Client: The target is DNA polymerase subunit beta, possibly just one domain of it.

Its sequence is: MEFLKEIYEERKRVFDNYIFYVRKIKENAKKVIGKDVKVFVFGSVLEDKFSIGLSDIDVAIVTKNEVKDKARLVEKILKGIDARNVFEIHLISEEKFNNWYKRFIKKLMEI

The starting design is a 70-residue minibinder: MSDFERFIESPNVGEDIRRLRRKARRALRETEALLARNPGNSGYLRERIAALRRILAAVDEYEREARAAQ

Co-folded model of the target and the binder:
Amino acid sequence: MEFLKEIYEERKRVFDNYIFYVRKIKENAKKVIGKDVKVFVFGSVLEDKFSIGLSDIDVAIVTKNEVKDKARLVEKILKGIDARNVFEIHLISEEKFNNWYKRFIKKLMEI
Amino acid sequence: MSDFERFIESPNVGEDIRRLRRKARRALRETEALLARNPGNSGYLRERIAALRRILAAVDEYEREARAAQ
């Protein structure tokens, strides 16, 4: 159980200061994709239903146009982000974000 | 009671641990596939793989200890 305690404590530090990390994610996304990207936080971190230990922080990286090879771009964007397993990254076009994701989002916070 | 003790003693801990394992296994497979496609620029992918393996080891330790306590 000692390893699980270490993982929990790493995640808790990120949860307690998640805006700082999401700002770094946005900076990296601008460098990797382009300056026109928008970044939002949503999901349980903004609601009363999150578990600090195992909930993910949902982050939308919204691009003007559809991008290819999303998994590679996400890994480049997360390079150097400590405890990055806390964040679930949604790299998505503005069209899909407005037409699909917003229907299921109760609270949305732009970073 | 510490926040970690509260987490471990939660009635939902088993489901939370299974979800963590599932997400880590998926992320590990995806990251290994990326490394196979990008062997020449691999330092950050290897750090990611190591971090994911640490998570899976922590889950394995927890489950062994939970089973032994039965």
């Amino acid at each position: 159980m000692e390893f699980l305690k270490e993982i929990y404590e790493e995640r808790k530090r990120v949860f307690d200061n998640y805006i700082f990390y999401v700002r770094k994610i946005k900076e990296n996304a601008k460098k990797v994709i382009g300056k026109d990207v928008k970044v939002f936080v949503f999901g349980s971190v903004l609601e009363d239903k999150f578990s600090i230990g195992l909930s993910d922080i949902d982050v939308a990286i919204v691009t003007k146009n559809e991008v290819k090879d999303k998994a590679r771009l996400v890994e480049k964007i997360l390079k150097g982000i400590d405890a990055r397993n806390v964040f679930e990254i949604h790299l998505i076009s503005e069209e899909k974000f407005n037409n699909w994701y917003k229907r299921f989002i109760k609270k949305l916070m732009e970073i | 009671m510490s926040d970690f003790e509260r987490f471990i003693e939660s009635p939902n801990v088993g489901e939370d641990i299974r979800r963590l394992r599932r997400k880590a296994r998926r992320a590990l497979r995806e990251t290994e596939a990326l490394l196979a496609r990008n062997p020449g620029n691999s330092g950050y992918l290897r750090e990611r793989i190591a971090a994911l393996r640490r998570i899976l080891a922590a889950v394995d330790e927890y489950e062994r200890e939970a089973r032994a306590a039965q």

What does the site look like?

Consultant: It is largely helical, with adjoining loops. Target M1, F3, L4, I7, Y8 and L54 offer hydrophobic surface, while target E10, D56, E75, R84 and N85 offer charged or polar partners. All three binder helices make contact. Every structure and every effect on binding described here is computed by a prediction model, with no laboratory measurement behind it.

Client: How does a mutant of the binder with I17Q and E61D fare?

Consultant: The predicted effect is strongly negative. In the starting design, binder I17 in helix 2 rests against target L4, and binder E61 in helix 3 hydrogen-bonds to the backbone of target M1, E2 and F3. The mutant cannot be placed reliably. Aspartate may be too short for that backbone, or glutamine too polar for the leucine.

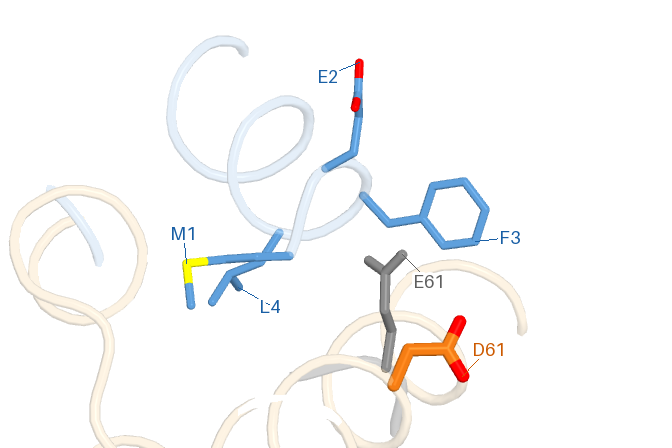
E61D is overlaid on the earlier pose near target M1, E2, F3 and L4, with the old side chain gray, the new one orange and target residues blue. Only one of the repeated predictions is pictured each time, with dashes for its possible hydrogen bonds; the text follows the consensus of the predictions, so the two can differ.

Client: What about F4L with L34F?

Consultant: That pair has a large negative predicted effect. Binder F4 in helix 1 lies against target M1, L4, K5 and Y8, while binder L34 in helix 2 meets target A71 and R72. No dependable arrangement emerges afterward. Losing one ring could leave a gap, and adding the other could cause crowding.

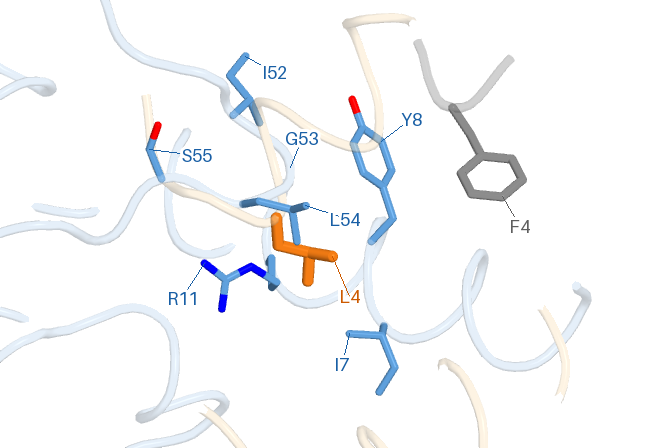
F4L is overlaid on the earlier pose, with target residues including I7, Y8 and L54.

Client: And I55V with A58D?

Consultant: The prediction is sharply negative. In helix 3, binder I55 touches target I7 and N85, and binder A58 sits against target F3 and L4. The mutant's position is uncertain. Burying a charge against hydrophobic residues is probably costly, though the shorter valine may contribute.

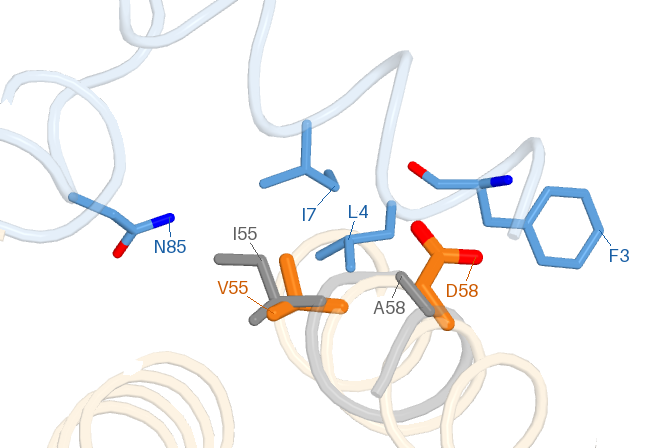
A58D and I55V are overlaid on the earlier pose beside target F3, L4, I7 and N85.

Client: What does F7V do alone?

Consultant: Its predicted effect is negative. Binder F7 in helix 1 spans target Y8 and L54, and with valine the complex has no trustworthy pose. A small branched side chain presumably cannot cover the same surface.

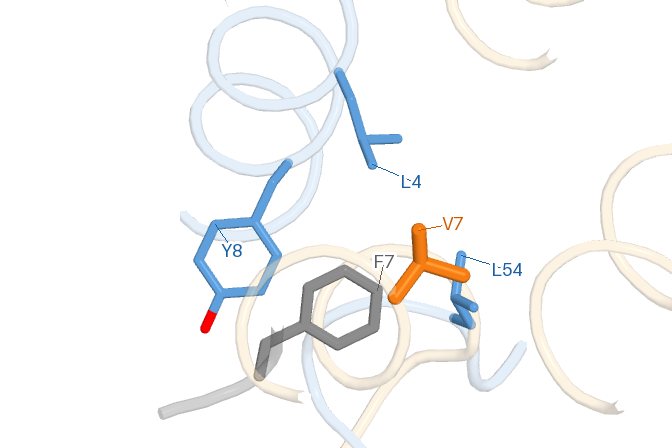
F7V is overlaid on the earlier pose near target L4, Y8 and L54.

Client: Suppose two charges are reversed, with R48E and R54E?

Consultant: The predicted effect comes out negative. In helix 3, binder R48 forms a salt bridge with target E75 and a hydrogen bond with target N85, despite lying near the positive target R84. Binder E48 pairs with that arginine instead, while binder E54 loses the bridge to target E10. The new pairing apparently does not repay the losses.

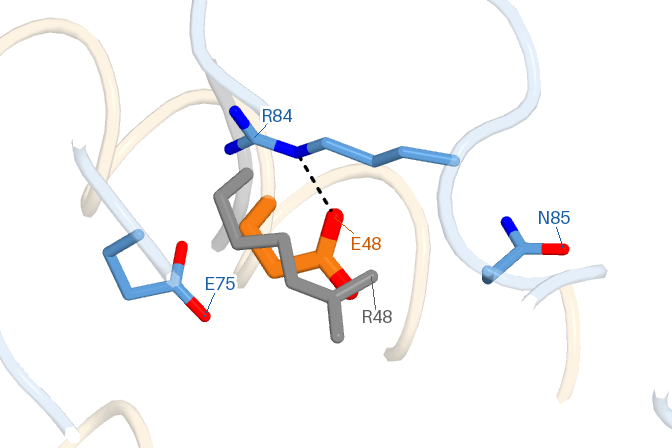
R48E is shown with target E75, R84 and N85.

Client: How about R48L?

Consultant: Here too the predicted effect is negative. Leucine removes the like charge beside target R84, but cannot form polar bonds with target E75 or N85, and the binder's placement becomes unreliable. Those bonds seem to outweigh the repulsion.

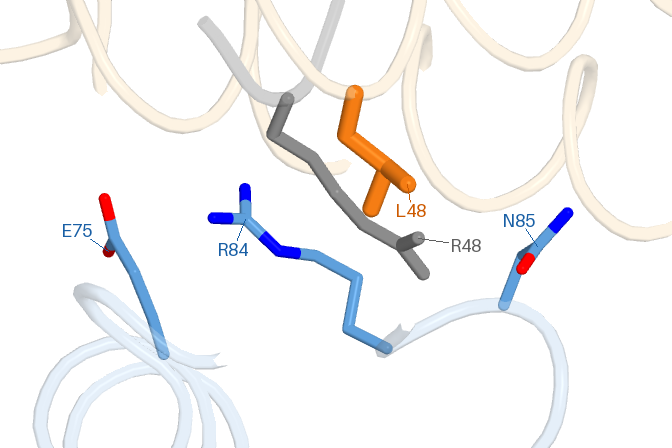
R48L appears beside target E75, R84 and N85.

Client: What happens with A57M?

Consultant: The predicted effect is about neutral, so the edit is not kept. Binder A57 in helix 3 only grazes target F3. Methionine makes fuller contact, and binder R54 gains contact with target I7, but the added packing brings no evident benefit.

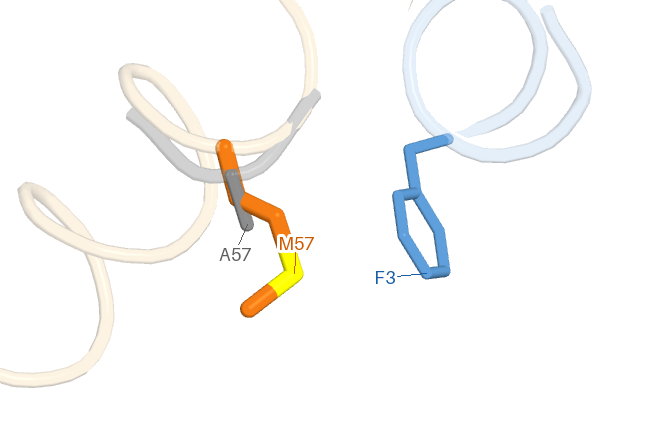
A57M is shown with target F3.

Client: And R48T together with Y62V?

Consultant: The predictions show a large negative effect. Threonine cannot reproduce binder R48's salt bridge, and valine offers less surface than binder Y62, which covers target M1 and L4 from helix 3. The mutant has no convincing docking, and either loss could be responsible.

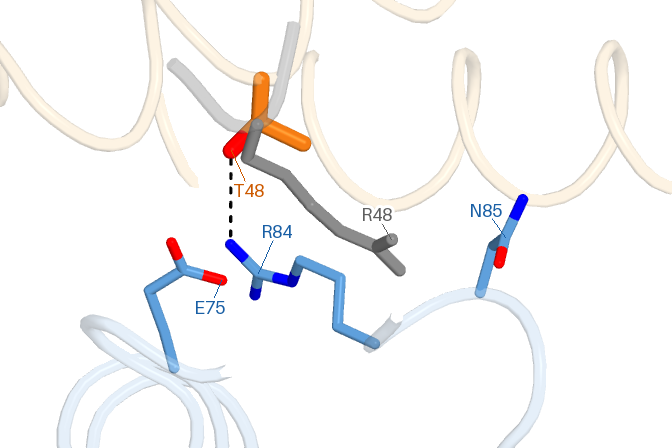
R48T is drawn with target E75, R84 and N85.

Client: What does R37Q do?

Consultant: It is essentially neutral in the predictions. Neither side chain at this helix 2 position holds a steady target contact, which may explain the indifference. The starting design remains the best design so far.

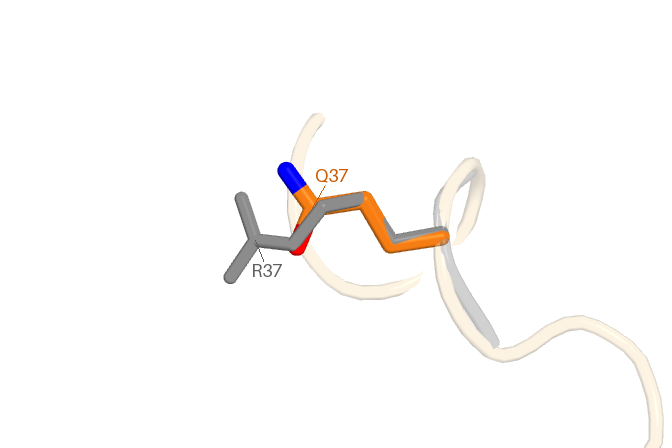
R37Q is shown with the old binder overlaid on the new pose and no target residue close enough to draw.

Client: What about N41H?

Consultant: The predicted effect is strongly positive, and this becomes the best design so far. Binder N41, in the loop before helix 3, has no stable partner, whereas histidine settles against target A71 and R72. The pose shifts: binder N38 reaches target A71, and binder Y44 trades packing against target E75 for V74. Binder D16 and I17 leave target L54 and L4, respectively, and binder E30 approaches the like-charged target E88. The benefit may come from the whole rearrangement as much as from the ring's own contacts.

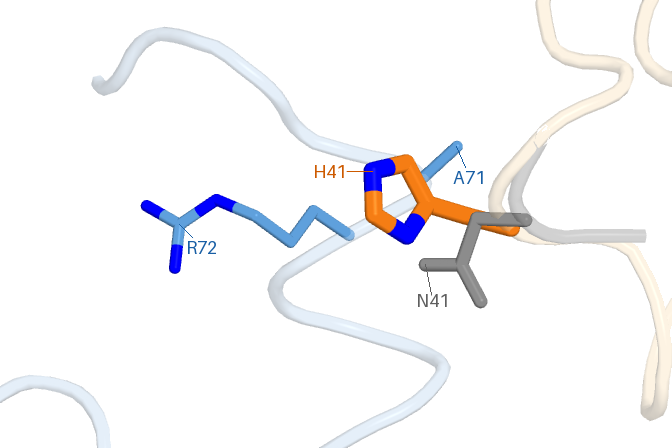
N41H is shown near target A71 and R72, with the old binder overlaid on the new pose.

Client: With N41H carried forward, what do Y44L and L52N do?

Consultant: Their predicted effect is heavily negative. Binder Y44 in helix 3 nestles among target V74, L78, R84 and I89, hydrogen-bonding to the backbone of target F87 and I89. Leucine touches target E75 and K79 instead. Binder position 52, in the same helix, only brushes the target before and after, so losing tyrosine's ring and hydroxyl is the likelier cause, though it is not isolated.

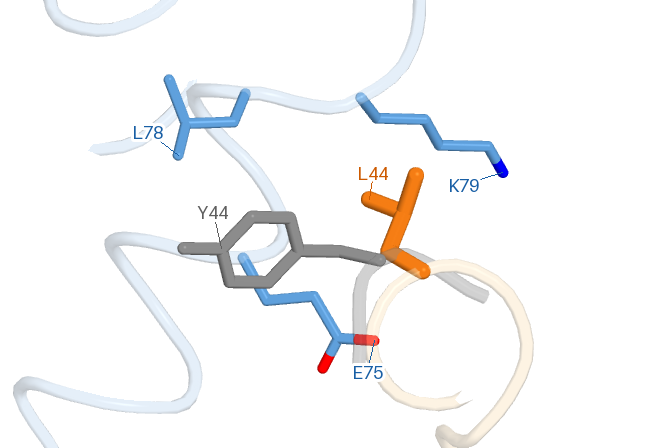
Y44L is shown near target E75, L78 and K79, with the old binder overlaid on the new pose.

Client: How does A58L fare?

Consultant: A large negative effect is predicted. Leucine contacts target F3 and I7 rather than F3 and L4. Binder F4 loses its packing against target M1, and binder E61 loses its hydrogen bond there. Together with the mutant containing A58D, this suggests a snug spot best suited to a small nonpolar residue.

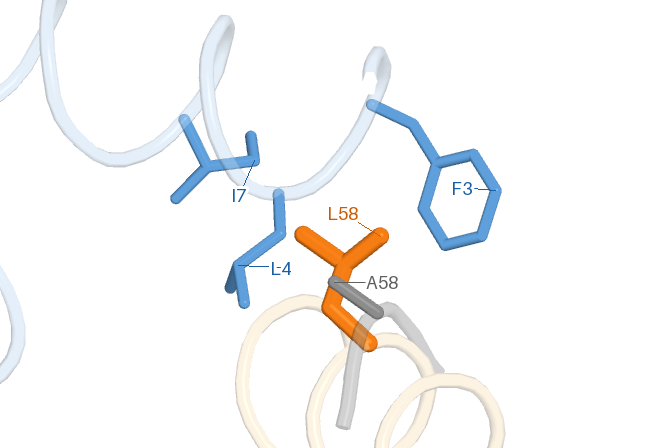
A58L appears with target F3, L4 and I7.

Client: And F4M with S42Y?

Consultant: The predicted effect is strongly negative. Binder F4 gives up the ring lying against target M1, L4, K5 and Y8, while binder S42 in helix 3, which skims target E75, becomes much bulkier. No reliable pose results. Both mutants replacing binder F4 fare badly, hinting that the ring matters, but each carries another edit.

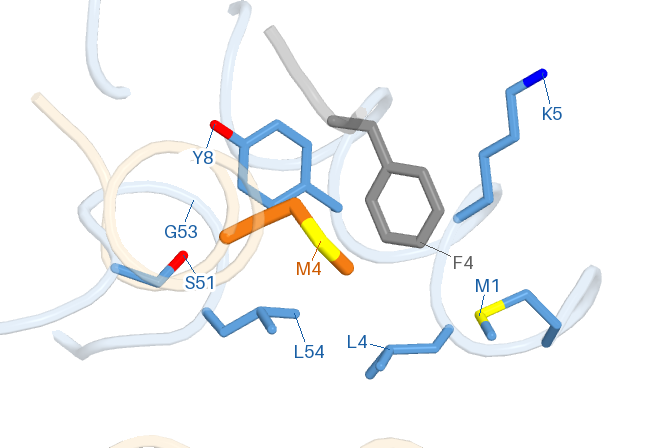
F4M is overlaid on the earlier pose, with target residues including M1, L4, K5 and Y8.

Client: What does E61R do?

Consultant: It has a negative predicted effect. In the best design so far, binder E61 hydrogen-bonds to the backbone of target M1. Arginine leans on target F3 instead, and binder F7 and I55 lose contact with target L54 and R11, respectively. An acid probably suits the exposed backbone amides where this target helix begins.

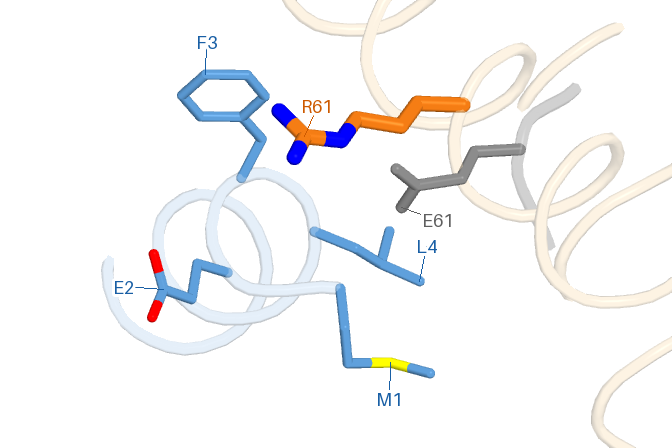
E61R is drawn with target M1, E2, F3 and L4.

Client: How about F7Y with E47I?

Consultant: That mutant's predicted effect is steeply negative. Binder Y7 keeps target Y8 but exchanges target S51 and L54 for I52. In helix 3, binder I47 loses glutamate's salt bridge to target R84. The pose shifts, with binder D16 gaining hydrogen bonds to target S51, I52 and G53, and binder D3 losing contacts with target Y8 and K12. Either edit could drive the decline.

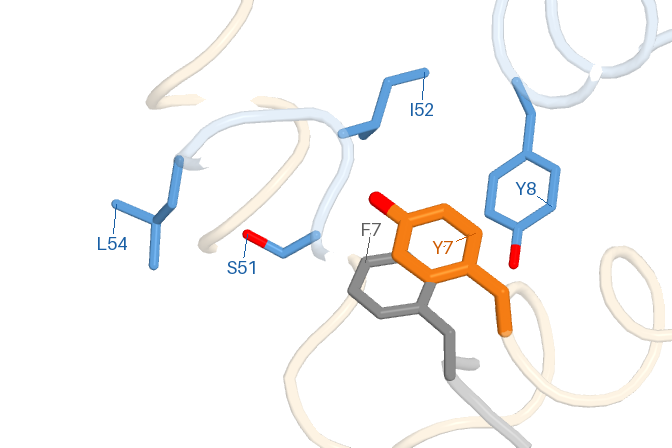
F7Y is shown with target Y8, S51, I52 and L54.

Client: And A27S with E65D?

Consultant: The predicted effect is positive, and both edits are kept. Binder A27 in helix 2 scarcely reaches target D56, whereas serine's hydroxyl hydrogen-bonds to target E88. Binder D65 in helix 3 preserves the bond to target M1's backbone. Binder R54 gains a salt bridge to target E6, binder I55 meets target I7, and binder E61 bonds to target E2's backbone, although binder D3 loses contacts with target Y8 and K12. The added polar bonds plausibly help, but neither edit can take sole credit.

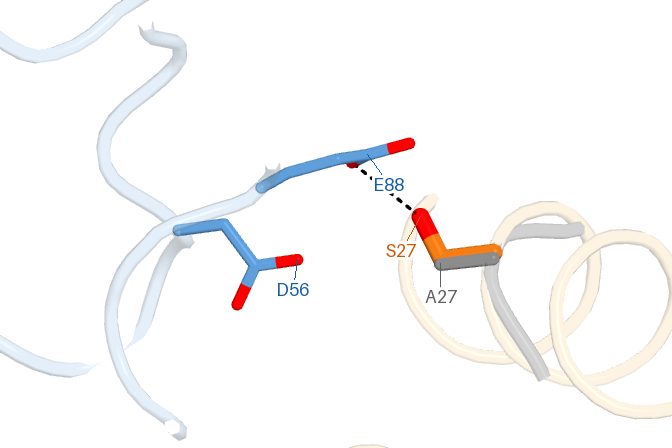
A27S is shown with target D56 and E88.

Client: Which design is best overall?

Consultant: The one carrying A27S, N41H and E65D. It is predicted to be far better than the start, with a confidently modelled interface.

Its sequence is: MSDFERFIESPNVGEDIRRLRRKARRSLRETEALLARNPGHSGYLRERIAALRRILAAVDEYERDARAAQ

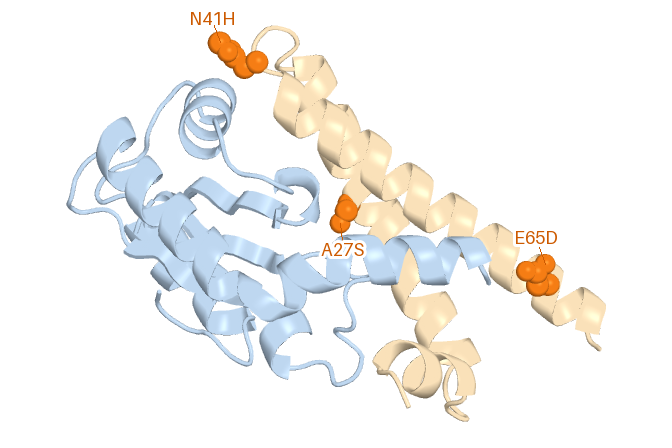
The whole final complex shows the target in pale blue, the binder in pale orange and side chains differing from the start as orange spheres.

Client: So what does this target want from a binder?

Consultant: The predictions favor phenylalanine at binder position 7, and probably 4, against hydrophobic surface, with a small alanine at 58 facing target F3 and L4. They favor acids at binder 61 and 65 for the backbone at the target's amino terminus: glutamate at 61, while aspartate serves at 65.

Elsewhere, they favor binder H41 against target A71 and R72, and binder R48, which finally bridges to target D56 and E88. Paired edits give more tentative support to binder Y44 for packing and backbone bonds, and to binder S27, E47 and R54 as polar partners.

They argue against bulk or charge at binder 58, reversing the charge at 61, removing arginine at 48 and shrinking the interface aromatics. Extra contact alone, as at binder 57, need not improve predicted binding.